Mutations in a minibinder against a Caenispirillum salinarum thioesterase domain-containing protein

The binder covers a patch of β-strands and an adjoining short loop on its target, a thioesterase domain-containing protein from Caenispirillum salinarum. The strands present a phenylalanine and an isoleucine among polar and charged neighbours, while the loop carries an arginine between two glycines. All structures and changes in binding described here are computed, not measured.

Target sequence: MSRRGDDPAALAETLRLLHGMGFHRWAGMTAPERAADGSVSVTIKAEGEAVMPFGGLHGGVLTGLYEFPALAALLPELAPDEWAVTADVHARNIGAVRTGDTVTITGRLVKRGRGIAFVEAEARVSDRLVGRASITKAIVPSPDVLKPG

Starting binder sequence: SDVDFDRYLDEYLKDDPQGRTVVELVRDALENGDRKLAYDYLVDIIDYLKDQGNPAYEAFERALKELFG

In silico complex, binder last:
Amino acid sequence: MSRRGDDPAALAETLRLLHGMGFHRWAGMTAPERAADGSVSVTIKAEGEAVMPFGGLHGGVLTGLYEFPALAALLPELAPDEWAVTADVHARNIGAVRTGDTVTITGRLVKRGRGIAFVEAEARVSDRLVGRASITKAIVPSPDVLKPG
Amino acid sequence: SDVDFDRYLDEYLKDDPQGRTVVELVRDALENGDRKLAYDYLVDIIDYLKDQGNPAYEAFERALKELFG
Repeated sequence: MSRRGDDPAALAETLRLLHGMGFHRWAGMTAPERAADGSVSVTIKAEGEAVMPFGGLHGGVLTGLYEFPALAALLPELAPDEWAVTADVHARNIGAVRTGDTVTITGRLVKRGRGIAFVEAEARVSDRLVGRASITKAIVPSPDVLKPG
Repeated sequence: SDVDFDRYLDEYLKDDPQGRTVVELVRDALENGDRKLAYDYLVDIIDYLKDQGNPAYEAFERALKELFG
């Protein structure tokens, strides 16, 4: 049974397309980097329209930014005809993110079940934990545009 | 008769948002007649609770048996 991770070139192309979407470009999100344990990290700088008028990264923007590294961590374990949609995000804002901070956002697959995947994400400014999210993904048939090839 | 998922949510998953979401997905799959998907989601919540060491998985095993034999 093939998985998207069995075709690194197709996986990389899918990630390139997702990374290039408008919200990620608007946020200034860096290209995803996969660690040896399969977790995926991106960074953003807390600046521009993502910063609240009185300073600090908008909490809702951070919540939305967990989505991509979380999905990227899961993708290698999906079949080519599978996709995953978010059923919930339980986000916790723990530490302040100030204007000018570089935020590293890391997604990690906890478990892939038959129809559900459980993903965790965290956000750090250097070594300081600023946020966490638990994300539930429902595994669904892939739209044709998201199938590899 | 039908499994009372509201009772399961209240009794076993009060402080477990992810578990509650999966139960809602089981319910939705059953309402849409997608019994295979409901079965898969139910197995997934059972395994999730086992991984947590939460004995409530036994109640969901009984629900699985009642719904699917």

The binder has 69 residues, so every residue numbered 87 or higher belongs to the target. Binder helix 2 lies on the strands, where P17, Q18, T21 and V22 make its contacts. From helix 3, D40, Y41, V43 and D44 meet the target's G113 to I116 segment, Y48 rests on F118, and D51 pairs with K111.

1. The first trial combines Q18K, T21L, L25I and V43N. Q18 hydrogen-bonds to target T136 and the I135 backbone, T21 hydrogen-bonds to D88, L25 grazes A87 and I116, and V43 lies against R114. Predicted affinity decreases sharply, and the starting design stays. The variant cannot be placed reliably on the target. Replacing two hydrogen-bonding residues is a plausible cause, but the four effects cannot be separated.

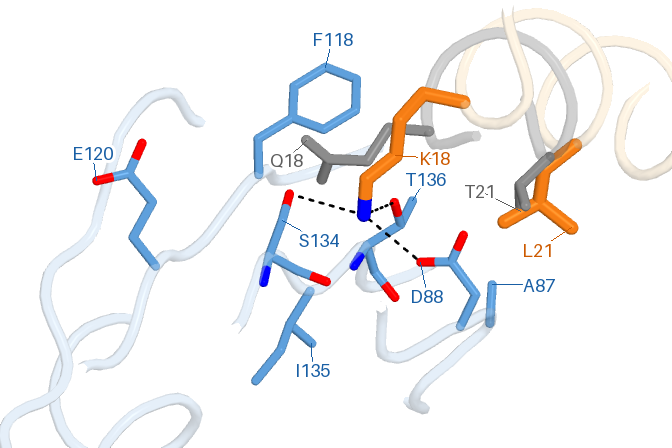
Q18K and T21L near target D88, F118, I135 and T136, with old side chains in gray, new ones in orange and target residues in blue. Only one of the repeated predictions is pictured each time, with dashes for its possible hydrogen bonds; the discussion ignores those that don't recur across predictions.

2. Y48H changes the helix 3 tyrosine that rests on target F118. Predicted binding is improved, and this becomes the best design so far. H48 keeps the F118 contact. The smaller ring may fit this spot more comfortably, although the contacts show no clear reason for the gain.

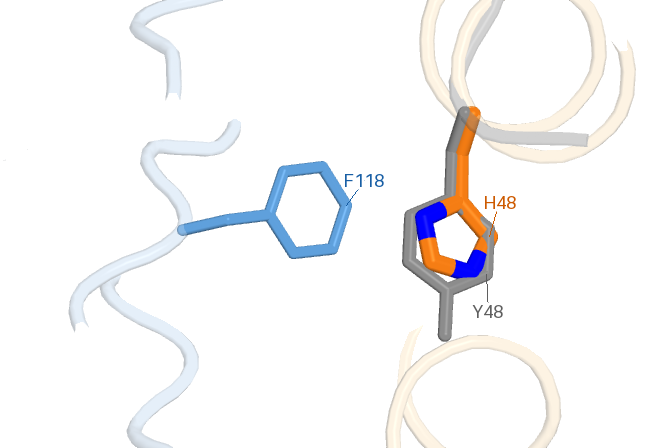
Y48H beside target F118.

3. P17A, V43L, D44E and D51N come together. P17 touches target H90, V43 touches R114, and D51 pairs with K111, while D44 hydrogen-bonds to the backbone of R114, G115 and I116. The calculation strongly disfavors the set, which is dropped. No dependable binding arrangement emerges. Glutamate keeps the charge of D44, but its extra carbon may push the carboxylate out of register with the loop; the other mutations may also contribute.

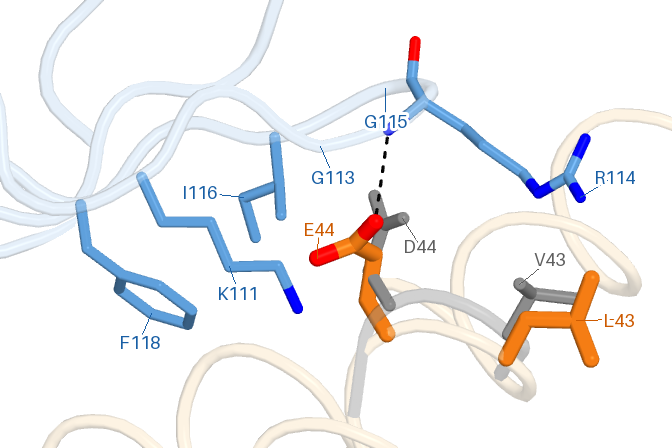
D44E and V43L near target G113, R114, G115 and I116.

4. L9I, D28Q, E58K and L67I alter positions in helices 1, 2 and 4, none in regular contact with the target. The combination is predicted to stabilize the complex, and all four mutations are carried forward. The new residues also stay off the target, so contacts do not explain the result. Altered internal packing or the binder's less negative charge could be responsible.

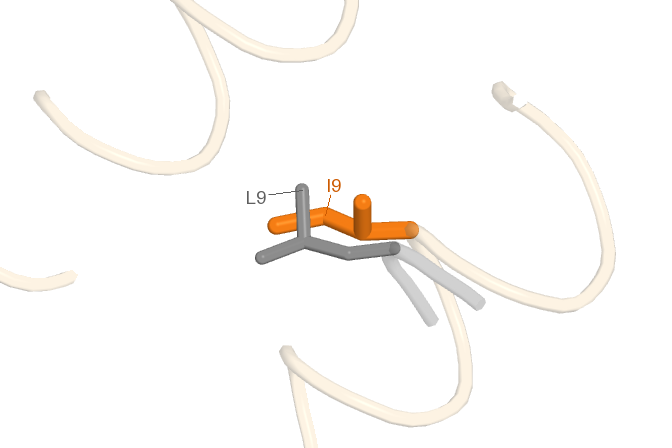
L9I, with no target residue close enough to be drawn.

5. D40W puts tryptophan in place of an aspartate that lies against target R114 and forms a salt bridge with it. Predicted binding is greatly reduced, so D40 stays. W40 still touches R114, and binder D51 gains packing against K111, but the R114 salt bridge is gone. This single mutation suggests that a large neutral ring cannot substitute for a negative charge beside the arginine.

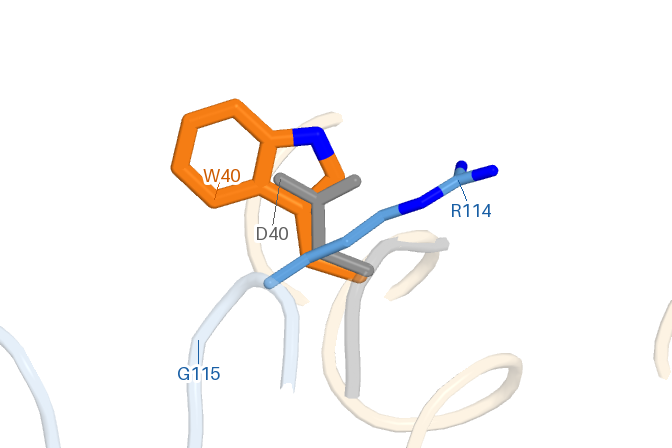
D40W beside target R114 and G115.

6. D10E lengthens an acidic side chain on helix 1 that makes no lasting target contact. Predicted binding is essentially unchanged, and the mutation is not adopted in this trial. E10 likewise stays clear of the target and carries the same charge.

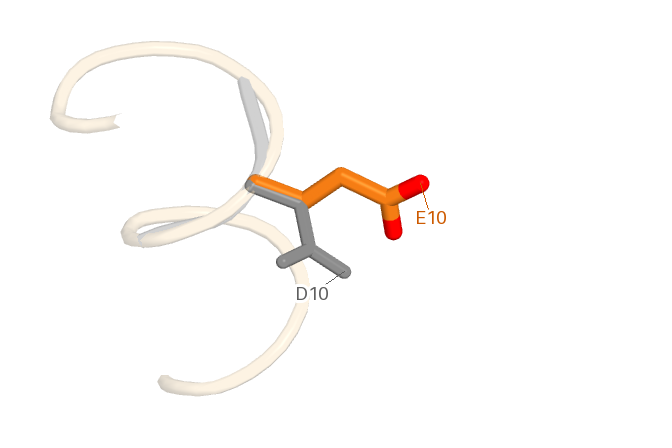
D10E, with no target residue in drawing range.

7. D10E returns with E24K and I45L, all at positions without a consistent target contact. Predicted affinity increases, and all three join the best design so far. None gains a contact, but the hydrogen bonds of helix 2 shift: Q18 exchanges target T136 for the V119 backbone, and T21 loses its bond to D88. Since D10E alone makes little difference, the gain probably involves E24K, I45L or the combination, perhaps through a small adjustment in how the helices sit.

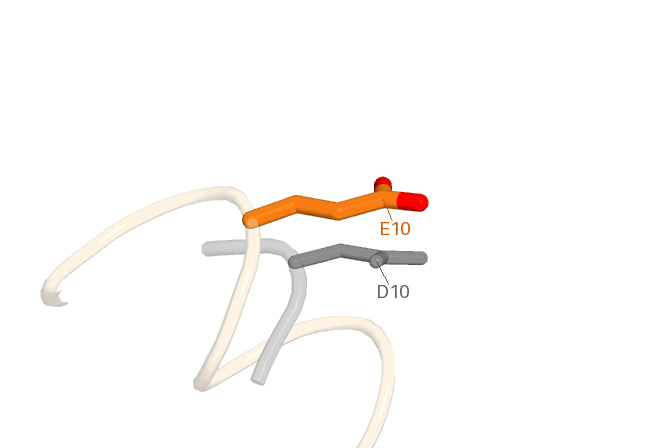
D10E, shown without target residues because none is near enough.

8. N32Q extends an amide side chain on helix 2 that lies outside the interface. The calculation shows no real preference, and N32 is kept. Q32 finds no target partner either.

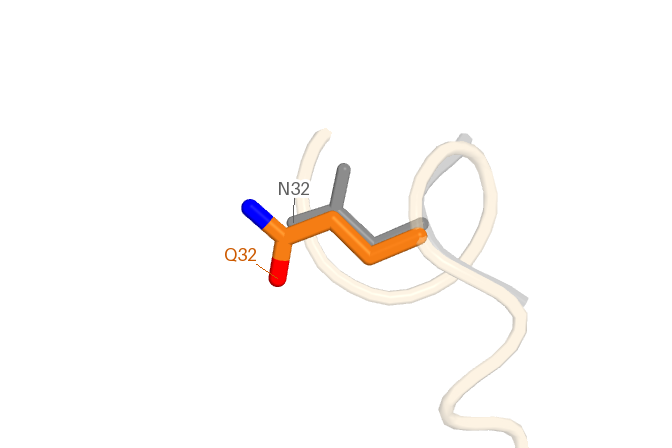
N32Q, with no target residue near enough to show.

9. L25A, D47S and D51E are tried together. L25 brushes target A87 and I116, D47 only just reaches K111, and D51 forms a salt bridge with that lysine. The set is predicted to destabilize the complex and is discarded. S47 now hydrogen-bonds to K111, and E51 adds packing to its salt bridge, while A25 no longer reaches the target. Losing the leucine's bulk or the charge at position 47 may outweigh the added contacts, or E51 itself may fit less well.

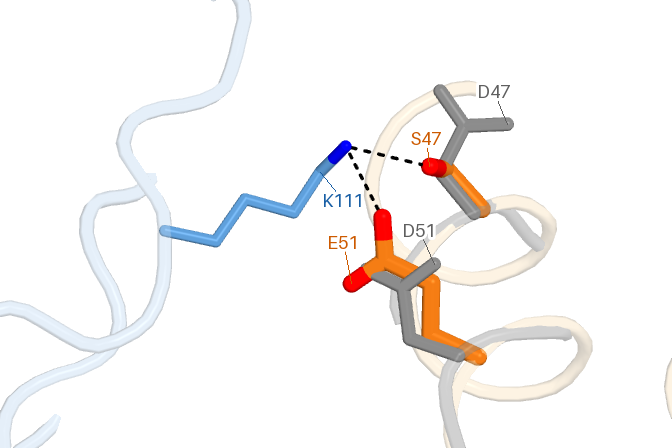
D51E and D47S beside target K111.

10. The mutations here are Q18K, V43F and D47E. Q18 sits against target F118 and S134 and hydrogen-bonds to the backbone of V119 and I135; V43 touches R114, and D47 grazes K111. There is a large decrease in predicted affinity, and none is retained. K18 keeps only the F118 contact, F43 and E47 behave like their predecessors, and binder T21 regains its bond to D88. The lost backbone bonds are the likeliest cause, since a glutamine amide can both donate and accept hydrogen bonds, whereas lysine can only donate.

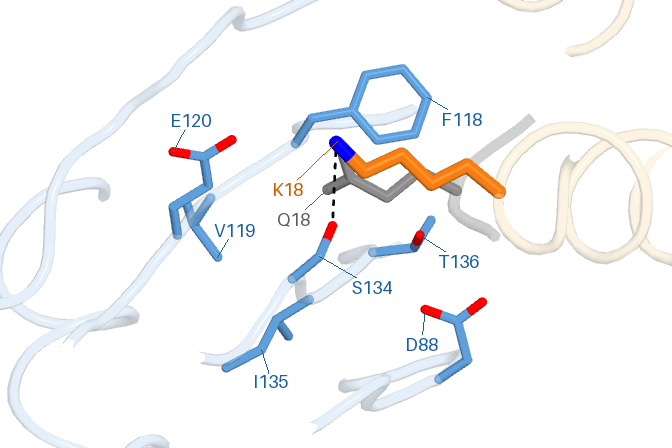
Q18K among target F118, V119, S134 and I135.

11. D34E changes a binder loop residue that has no stable contact with the target. Predicted affinity stays about level, and D34 remains. E34 also sits outside the interface, where its extra length probably matters little.

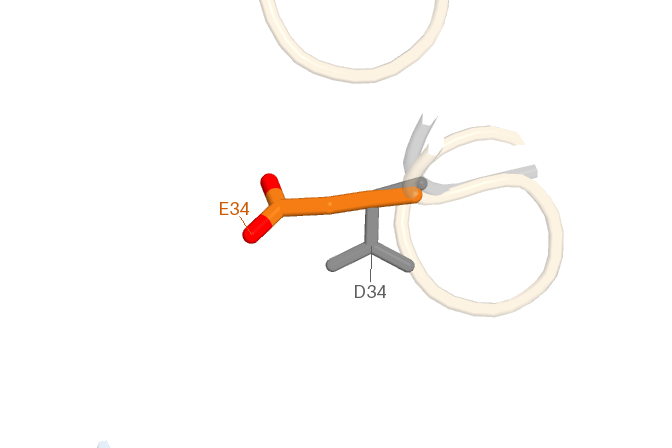
D34E, with no target residue close enough to appear.

12. P17K, T21I, V22L and V43F alter four interface residues. P17 meets target H90, T21 fits against A87, D88 and T136, V22 covers I116 and F118, and V43 touches R114. The variant is predicted to destabilize the complex severely and is set aside. Its position on the target is too uncertain to assign contacts. Every replacement is larger, so crowding between helix 2 and the strands is a reasonable guess.

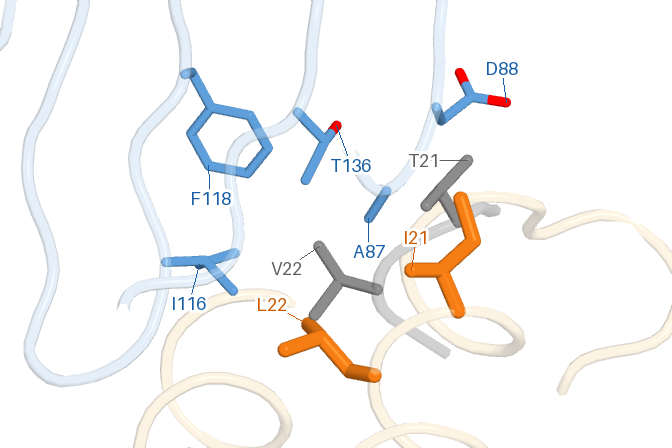
T21I and V22L near target A87, D88, I116, F118 and T136.

13. V43S places a small polar residue where valine lies against target R114. Predicted binding is about the same, and valine is kept. S43 maintains the contact, which suggests that this position does not need a hydrophobic side chain.

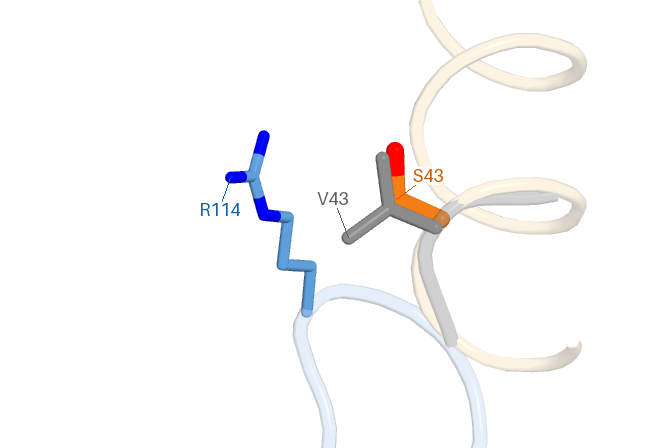
V43S beside target R114.

14. S1N, N32Q and L37T change the binder's first residue and one each in helices 2 and 3, none of which regularly touches the target. The calculation neither favors nor disfavors them appreciably, and the best design so far stands. The replacements also remain outside the interface.

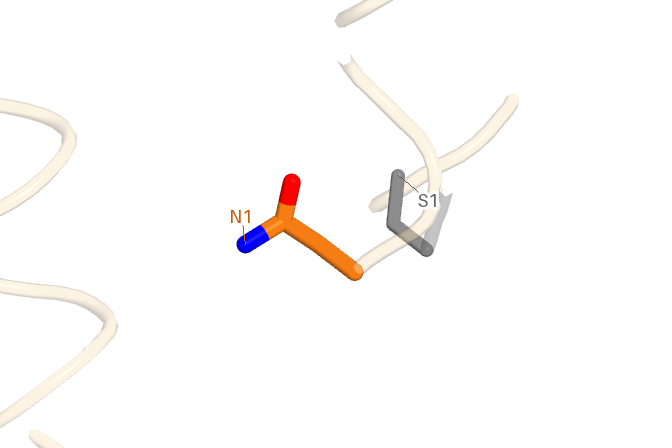
S1N, with no target residue within drawing distance.

15. Q18R, L25F, D44N and D47F are combined. Q18 and D44 both hydrogen-bond to the target backbone, while L25 lightly touches A87 and I116, and D47 skims K111. Predicted affinity decreases steeply, and the set is rejected. No reliable bound structure results. Arginine cannot accept a hydrogen bond as glutamine does, and asparagine lacks aspartate's charge, so both backbone attachments may suffer, although the two added rings could also interfere.

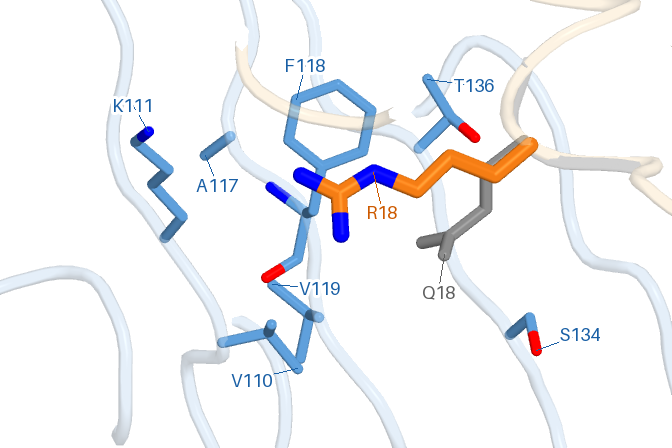
Q18R, with the variant laid onto the earlier design's pose, near target F118, V119, S134 and T136.

16. This trial makes L25K, Y41M, V43Y and D44K. L25 is in marginal contact with target A87 and I116, Y41 rests on G115 and I116, V43 meets R114, and D44 bonds to the backbone from R114 to I116. The combination is heavily disfavored by the calculation and goes no further. The binder has no well-defined placement. A lysine at position 44 would face backbone NH groups and a nearby arginine, a likely mismatch, though its effect is not isolated.

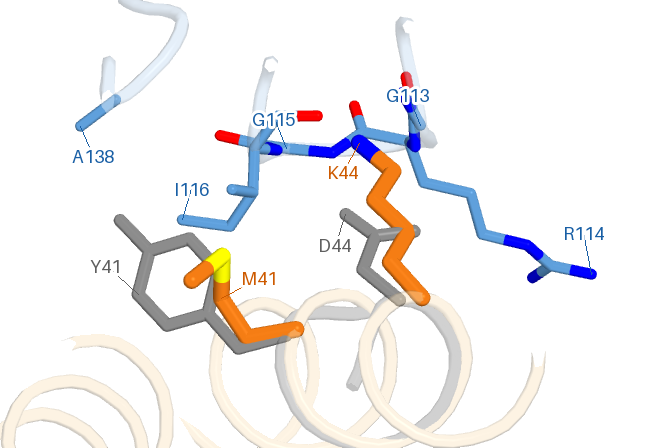
D44K and Y41M, with the variant laid onto the earlier design's pose, near target G113, R114, G115, I116 and A138.

17. D2E, P17E and D51E introduce three glutamates. D2 is off the interface, P17 touches target H90, and D51 pairs with K111. Predicted binding is reduced, and the earlier residues stay. E2 remains off the target, E17 still touches H90, E51 packs against K111 while keeping the salt bridge, and binder T21 regains its bond to D88. These contacts do not account for the loss. Proline may help shape the start of helix 2, and D51E is shared with trial 9, but neither change is tested alone.

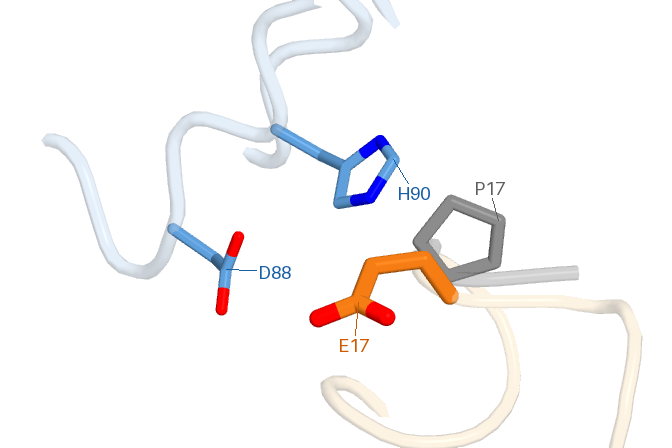
P17E near target D88 and H90.

18. Q18A, D44A and H48K replace the two residues bonded to the target backbone and the histidine resting on F118. Predicted affinity decreases by a wide margin, and none is kept. A18 and K48 touch F118, A44 touches only I116, and binder V43 loses R114, although T21 again bonds to D88. Alanine side chains cannot form hydrogen bonds, so the loss of both backbone attachments probably explains much of the drop.

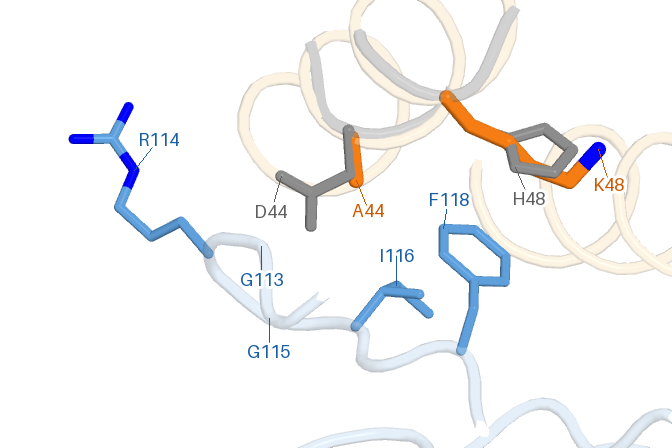
D44A and H48K near target R114, G115, I116 and F118.

The best design overall comes from trial 7 and carries L9I, D10E, E24K, D28Q, I45L, Y48H, E58K and L67I. Its predicted binding is greatly improved over the start, and its interface is modelled with confidence.

Final binder sequence: SDVDFDRYIEEYLKDDPQGRTVVKLVRQALENGDRKLAYDYLVDLIDHLKDQGNPAYKAFERALKEIFG

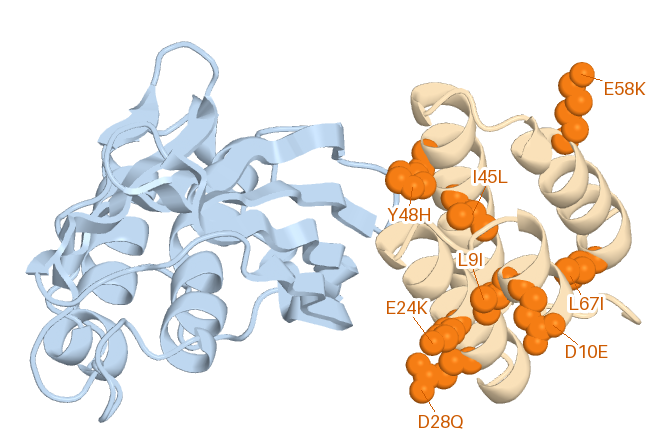
The final complex, with the target in pale blue, the binder in pale orange and side chains that differ from the start as orange spheres.

The predictions favor a binder that holds the target backbone in two places: glutamine at position 18 for V119 and I135, and aspartate at 44 for R114, G115 and I116. Every variant replacing either fares far worse, though always with other mutations present. The case for aspartate at 40, opposite target R114, is more direct because it rests on a single mutation.

Around these, the favored design keeps compact P17, T21 and V22 against the strands, Y41 on target G115 and I116, histidine in preference to tyrosine at 48 on F118, and D51 beside K111. Position 43 accepts serine as well as valine. The predictions argue against removing the charge at 40, swapping the backbone-binding residues even for close relatives, or enlarging several interface side chains at once. Positions outside the interface also deserve attention, since they supply seven of the eight retained mutations.